# Fitting a nanobody to the loops of a thioredoxin

A protein surface built largely from loops poses a chemical problem: its exposed backbone groups need partners as good as the water they give up, while the nonpolar side chains between them need a close fit. Here that surface belonged to a thioredoxin from Bacillota, and the binder was a nanobody. All structures and binding effects below come from computation, and none should be taken as an experimental result.

Target sequence: MTLKKNILNVFLVIMIEEININQLEKLIENKEDFILQISLEQCPYCLELRSIEEDLVTENSITIYEYTVKTKNDNDIDYITSILPSLQYYPSIYKFTDGKFTNELDLSEWNDLEERLINWLDKNKIN

Starting nanobody: QVQLVESGGGLVQPGRSLRLSCAASGYIYRIQYMAWYRQAPGKQRELVASIFINGNTDYADSVKGRFTISRDNGKNTVYLQMNSLKPEDTAVYYCNVNVRLYWGQGTQVTVSS

Computed backbone of the complex, before any changes:
Amino acid sequence: MTLKKNILNVFLVIMIEEININQLEKLIENKEDFILQISLEQCPYCLELRSIEEDLVTENSITIYEYTVKTKNDNDIDYITSILPSLQYYPSIYKFTDGKFTNELDLSEWNDLEERLINWLDKNKIN
Amino acid sequence: QVQLVESGGGLVQPGRSLRLSCAASGYIYRIQYMAWYRQAPGKQRELVASIFINGNTDYADSVKGRFTISRDNGKNTVYLQMNSLKPEDTAVYYCNVNVRLYWGQGTQVTVSS
């Protein structure tokens, strides 16, 4: 069981919420703090990351908003590249603060991903 | 700095074949998807053929059975074999990597008598 319980705290899981471009635009317009994950359909690295995220246990509720790039009829990628011009590969994970990109988990290195993800989420958590 | 370099375009008669190549120069950490798009004058750019790193391919209906996409293992090169060319295939063909993240400058294909 990937969820931890103890007497003092309820450990929570990461919530992955798939969003469309309109929902992303609203998060930015409202100057929200959020974590954005960009994934690609048919992406083995994306499937591996999702498996790790689904098994993670955290001390706080964490929501990751996910936008999944599709290979056909995805005109919205132009908006994504306009707000994330450094996007080079999938998956990628970004922290937004006040509706602006401020930090990225370095997924160009795939070693120790579970530990690095936990540490990055803890450093960049929203509360 | 990454550059995508297309080659193999040209002027051909209907019914003939061309083979397009696209090589990535420079470093792309993770090539996960390679594709050919095309754009005819006055039209929107359209996906022609794509190949994922796992080997899965997809084709526009208008080119199925005539065009074949492939990639070179160990090299960052994608090919488009275009057989039985028609005047409707006339367009600038663009190489694309990682779903619209990297684009080449394009190579002209003209199918005309």
């Amino acid at each position: 069981m990937t969820l931890k319980k103890n007497i003092l705290n309820v450990f929570l899981v990461i919530m992955i919420e798939e969003i469309n471009i309109n929902q992303l635009e609203k998060l930015i317009e409202n100057k929200e703090d959020f974590i954005l994950q960009i994934s690609l359909e048919q992406c083995p690295y994306c499937l591996e990351l999702r498996s790790i995220e689904e098994d993670l246990v955290t001390e706080n509720s964490i929501t990751i908003y996910e936008y999944t790039v599709k290979t056909k009829n995805d005109n919205d990628i132009d908006y994504i590249t306009s707000i994330l011009p450094s996007l080079q590969y999938y998956p990628s994970i970004y922290k937004f603060t006040d509706g602006k990109f401020t930090n990225e988990l370095d997924l160009s290195e795939w070693n120790d991903l579970e530990e690095r993800l936990i540490n990055w989420l803890d450093k960049n958590k929203i509360n | 700095q990454v550059q995508l370099v297309e080659s193999g375009g040209g002027l051909v008669q209907p019914g003939r074949s061309l083979r397009l190549s696209c090589a990535a120069s420079g470093y792309i950490y993770r090539i996960q998807y390679m594709a050919w798009y095309r754009q005819a004058p006055g039209k929107q750019r359209e996906l022609v053929a794509s190949i994922f790193i796992n080997g899965n391919t997809d084709y526009a209906d208008s080119v199925k059975g005539r065009f074949t996409i492939s990639r070179d293992n160990g090299k960052n090169t994608v090919y488009l074999q275009m057989n039985s060319l028609k005047p409707e295939d006339t367009a600038v063909y663009y190489c694309n990597v990682n779903v619209r993240l990297y684009w080449g400058q394009g190579t002209q294909v003209t199918v005309s008598s």

Numbering runs sequentially along each chain, without an antibody scheme. Every substitution was in the nanobody, and each candidate was made from, and compared with, the best design so far.

## CDR1 and the start of a target helix

The first candidate, R30E with Q32D, was predicted to weaken binding greatly. In CDR1, Arg30 had lain against target Tyr45 and Tyr89 and hydrogen-bonded to the Leu107 backbone, while Gln32 bonded to the backbone of target Tyr90. With both acidic, no reliable complex emerged to inspect.

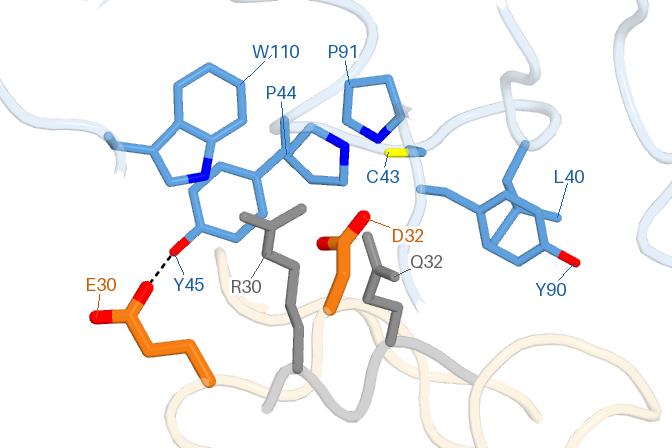
R30E and Q32D near target Tyr45, Tyr90 and Trp110, with old side chains gray, new ones orange and target residues blue. Here and below, any dashes link polar atoms that lie close in one sampled model; the text goes by what most predictions agree on, which may be fewer bonds.

Pairing Q32D with R100G in CDR3 was predicted to be beneficial. Asp32 left target Tyr90 for Cys43 and Tyr45, hydrogen-bonding to the Tyr45 backbone. This is the start of a helix, where free NH groups often suit a carboxylate. Gly100 gave up most of the arginine's contact with target Ile77, and binder Arg30 gained a bond to the target's Pro91 backbone. Both substitutions were carried forward, which cast suspicion on R30E in the previous candidate.

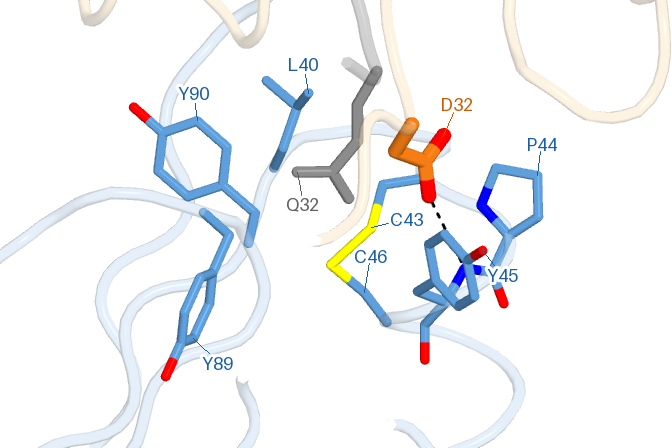
Q32D beside target Cys43, Tyr45 and Tyr90.

For R30V with Y102Q, the predicted effect was negative. Arg30 had been reaching target Tyr45, Tyr89, Leu107 and Trp110 and bonding to the backbone at Tyr90, Pro91 and Leu107; the short valine merely grazed Tyr45. In CDR3, Gln102 lost the tyrosine's bond to the target's Gln88 backbone. Either loss could have mattered.

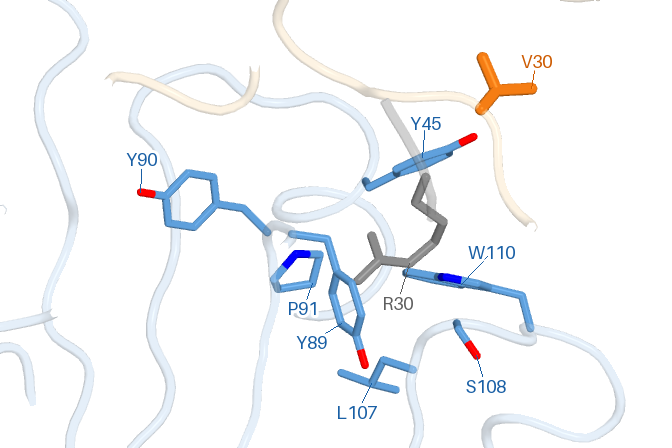
R30V among target Tyr45, Tyr89, Leu107 and Trp110.

## CDR2, CDR3 and the surface around target Leu40

I53L with Y102L was predicted to weaken binding. In CDR2, Ile53 had covered target Pro44 and Tyr45, whereas leucine, which branches farther from the backbone, touched only Tyr45. Leu102 made no lasting contact in place of the bond to target Gln88.

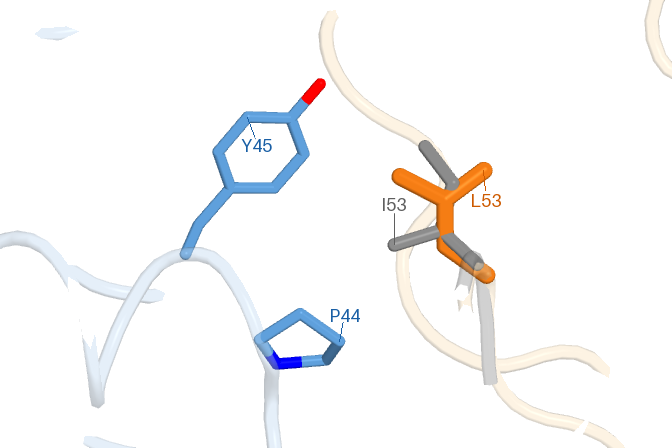
I53L next to target Pro44 and Tyr45.

The next candidate, V99L with Y102F, was predicted to strengthen binding. Leu99 kept valine's contact with target Leu40 and its backbone bond to Tyr90, but traded Val69 for Thr71. Phe102 rested against target Gln88 without a hydrogen bond, suggesting that a ring could suffice there. Both substitutions were kept, and the credit could not be divided.

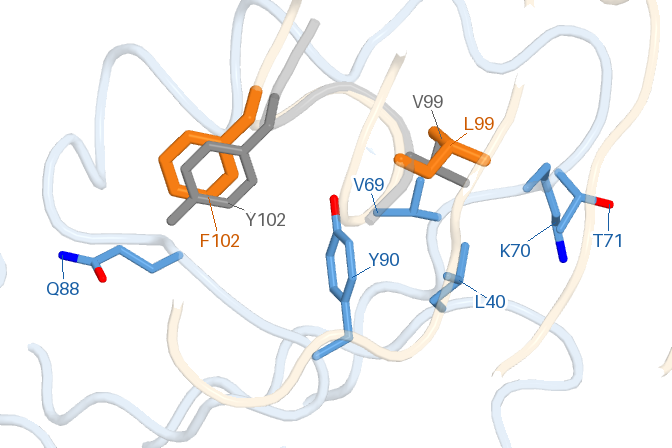
V99L and Y102F with target Leu40, Val69, Thr71 and Gln88.

N98K with L99I was predicted to be strongly deleterious. Lys98 still touched target Tyr90 but lost asparagine's bond to the Gln88 backbone. Ile99 stayed against target Leu40 and Thr71, yet its backbone bond to Tyr90 disappeared. The pair may have pulled this stretch of CDR3 out of alignment.

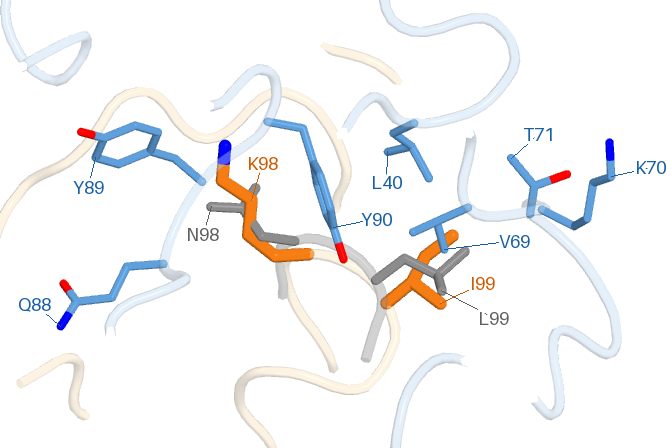
N98K and L99I near target Leu40, Thr71, Gln88 and Tyr90.

Combining Y33F with I53V was predicted to be neutral, so neither was kept. In CDR1, Phe33 met target Leu40 as tyrosine had, suggesting that the hydroxyl was dispensable. The smaller Val53 retained target Pro44 but no longer reached Tyr45.

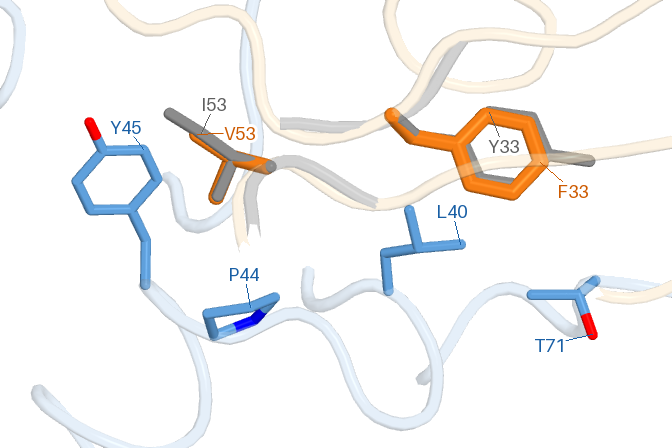
Y33F and I53V with target Leu40, Pro44 and Tyr45.

## The target loops around Tyr89 and Trp110

R30K with L99E had no appreciable predicted effect and was not adopted. Lys30 preserved contact with target Tyr45, Tyr89 and Trp110 and the bond to the Leu107 backbone, but not those to Tyr90 and Pro91. Glu99 kept leucine's contacts and added a bond to the backbone of target Asn73. Lysine may have been an adequate stand-in, or Glu99 may have offset a loss.

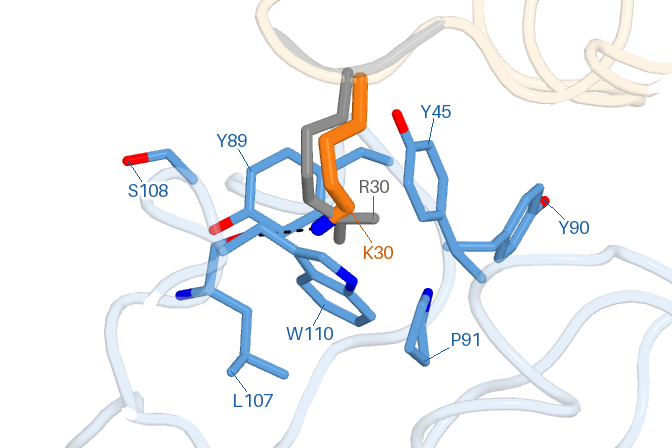
R30K facing target Tyr45, Tyr89, Leu107 and Trp110.

Y29L with N98Q was likewise predicted to be neutral and was set aside. In CDR1, Leu29 stayed on target Tyr89 while exchanging Ser108 for Gln88. Gln98 maintained the amide's bond to the target's Gln88 backbone and shifted from Tyr90 to Tyr89. Both positions seemed to allow some rearrangement.

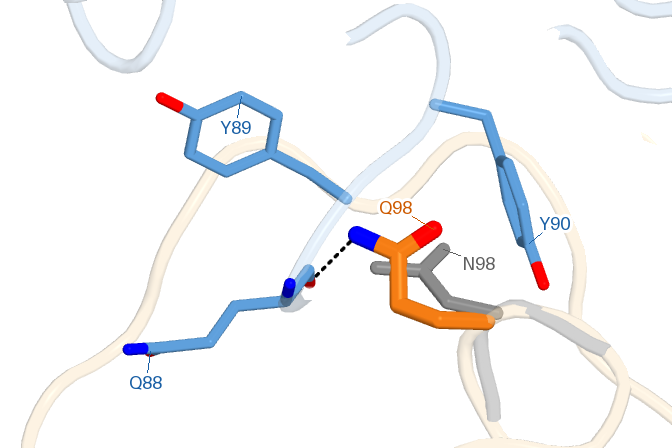
N98Q alongside target Gln88, Tyr89 and Tyr90.

The predicted effect of R30I with F102Y was negative. Ile30 touched all the target residues that arginine had packed against, plus Ser108, but formed none of its hydrogen bonds. Tyr102 lay on target Gln88 as phenylalanine had. The likelier cause was therefore position 30, where hydrocarbon could cover backbone carbonyls without satisfying them.

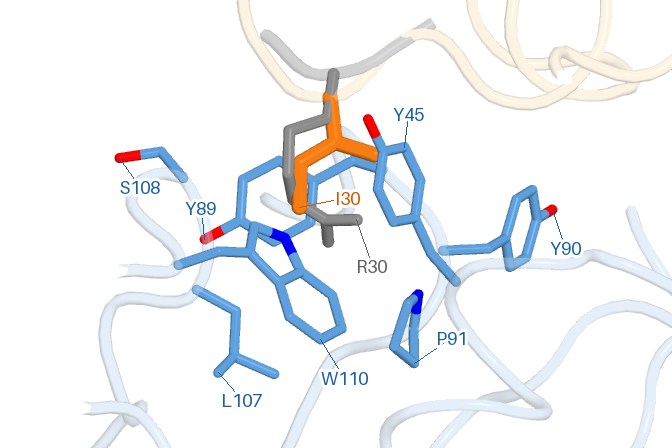
R30I near target Tyr89, Pro91, Leu107 and Ser108.

R30Y with N54D was predicted to be deleterious. Tyr30 fitted among the target's aromatic residues and bonded to the Pro91 backbone, but lost arginine's bonds to Tyr90 and Leu107. A hydroxyl probably could not replace the branched guanidinium group. In CDR2, Asp54 touched target Pro44 as asparagine had, though its charge may also have contributed.

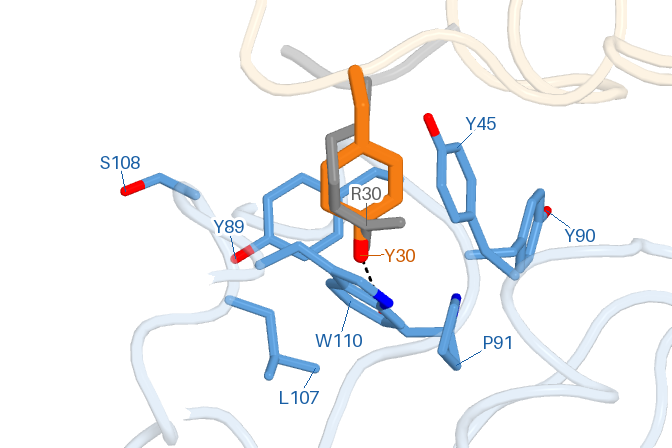
R30Y among target Tyr45, Tyr89, Pro91 and Trp110.

## Positions 33, 98 and 99 and their surroundings

Y33F with N98I was predicted to leave binding essentially unchanged and was not kept. Phe33 added target Thr71 to its contact with Leu40. Ile98 remained against target Tyr90 without the bond to Gln88, so losing that bond alone probably did not explain the earlier large drop with N98K and L99I.

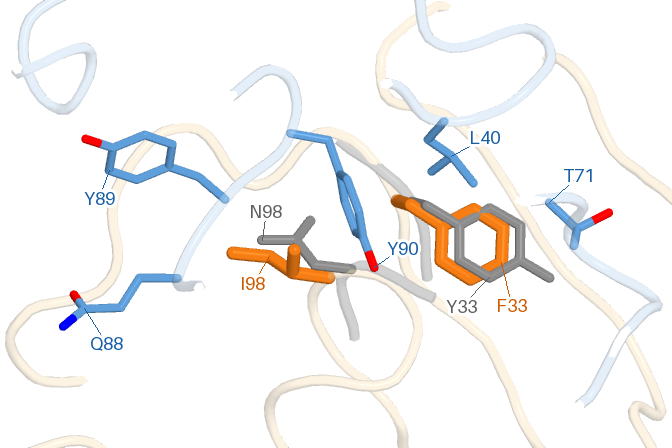
Y33F and N98I with target Leu40, Thr71, Gln88 and Tyr90.

For R30G with Y33W, the predicted effect was strongly negative, and no dependable binding arrangement was found. Glycine removed the side chain that had bonded to the target backbone, while tryptophan enlarged the ring beside target Leu40. Lost bonds and crowding were both possible explanations.

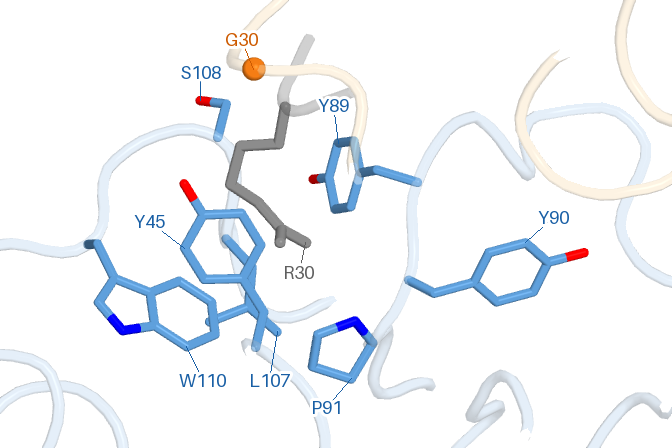
R30G in the region of target Tyr90, Pro91 and Leu107.

Y33F with L99Y was predicted to strengthen binding. Tyr99 spanned target Leu40, Val69 and Thr71, combining the contacts of the earlier valine and leucine. It retained the backbone bond to target Tyr90 and added a bond to the Lys70 backbone, while Phe33 again reached Thr71. Both were carried forward. Since earlier pairs containing Y33F had been neutral, Tyr99 was the likelier contributor, although it was never tried alone.

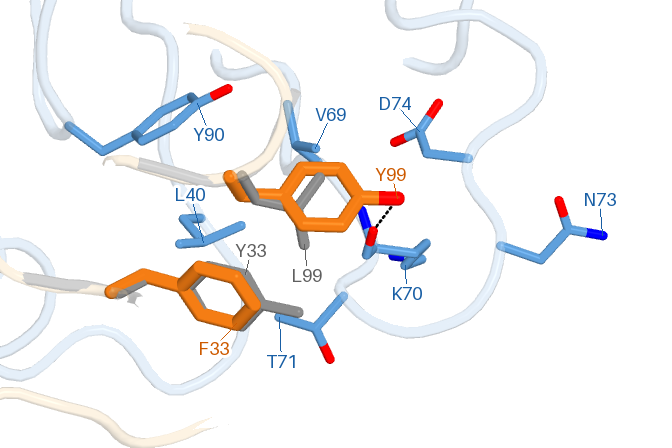
L99Y and Y33F beside target Leu40, Val69, Lys70 and Thr71.

## The flanks at target Pro44 and Leu87

D32K with I53N was predicted to weaken binding sharply, and the complex could not be modelled reliably. Lysine put a positive charge where Asp32 had bonded to the backbone of target Tyr45, plausibly a poor match for a helix start. Asparagine placed a polar group where Ile53 had covered target Pro44 and Tyr45.

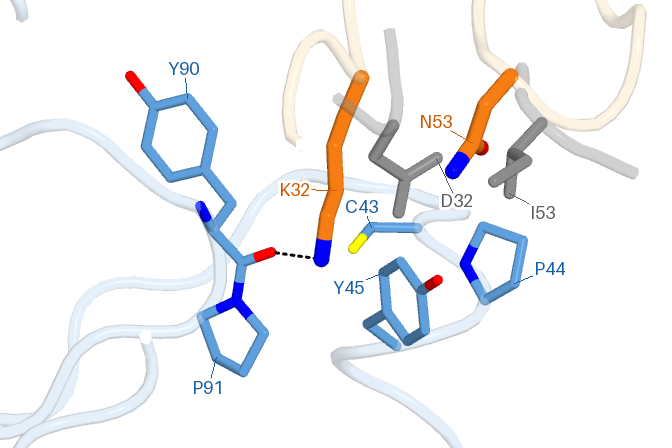
D32K and I53N near target Cys43, Pro44 and Tyr45.

Y99G with L101P was predicted to be highly deleterious. Gly99 kept the backbone bond to target Tyr90 but lost all of tyrosine's side-chain contacts. Pro101 touched target Thr81 instead of leucine's partners, Leu87, Gln88 and Tyr90. The backbone bond apparently could not make up for the missing packing.

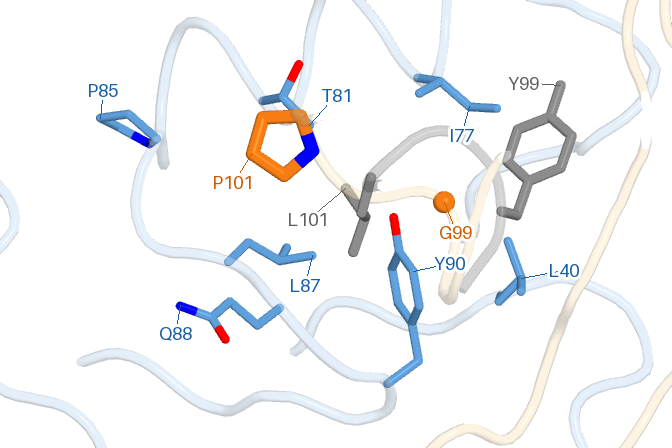
Y99G and L101P with target Leu40, Thr81, Leu87 and Tyr90.

## What this target wants from a binder

The best design overall was the candidate that introduced Y33F and L99Y. Relative to the start it carried Q32D, Y33F, V99Y, R100G and Y102F, and it was predicted to bind far better, with a confidently modelled interface.

Final nanobody: QVQLVESGGGLVQPGRSLRLSCAASGYIYRIDFMAWYRQAPGKQRELVASIFINGNTDYADSVKGRFTISRDNGKNTVYLQMNSLKPEDTAVYYCNVNYGLFWGQGTQVTVSS

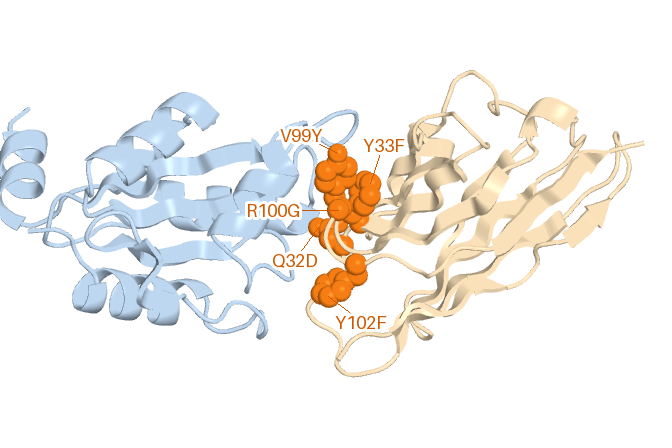
The final complex, with the target pale blue, the binder pale orange and side chains that differ from the start shown as orange spheres.

The predictions favored a long, positive hydrogen-bond donor at binder position 30, with arginine reaching the target backbone at Tyr90, Pro91 and Leu107. Lysine was the only replacement seen in a neutral candidate. At position 32 they favored aspartate, facing the helix start at target Tyr45.

Around target Leu40, the preferred arrangement had rings at binder positions 33 and 99, with Tyr99 both packing and hydrogen-bonding. On the flanks, it had a branched hydrophobic residue at 53 against target Pro44, leucine at 101 against Leu87 and Tyr90, and an aromatic ring at 102 against Gln88. Binder Phe52 packing and the salt bridge from Asp58 to target Lys72 were also present, but neither was varied.

Because substitutions came in pairs, the warnings remain inferences. The predictions argued against acidic or uncharged residues at 30, lysine at 32, loss of the ring at 102, and CDR3 changes that broke the backbone bond from 99 to target Tyr90 or stripped away the packing at 99 and 101.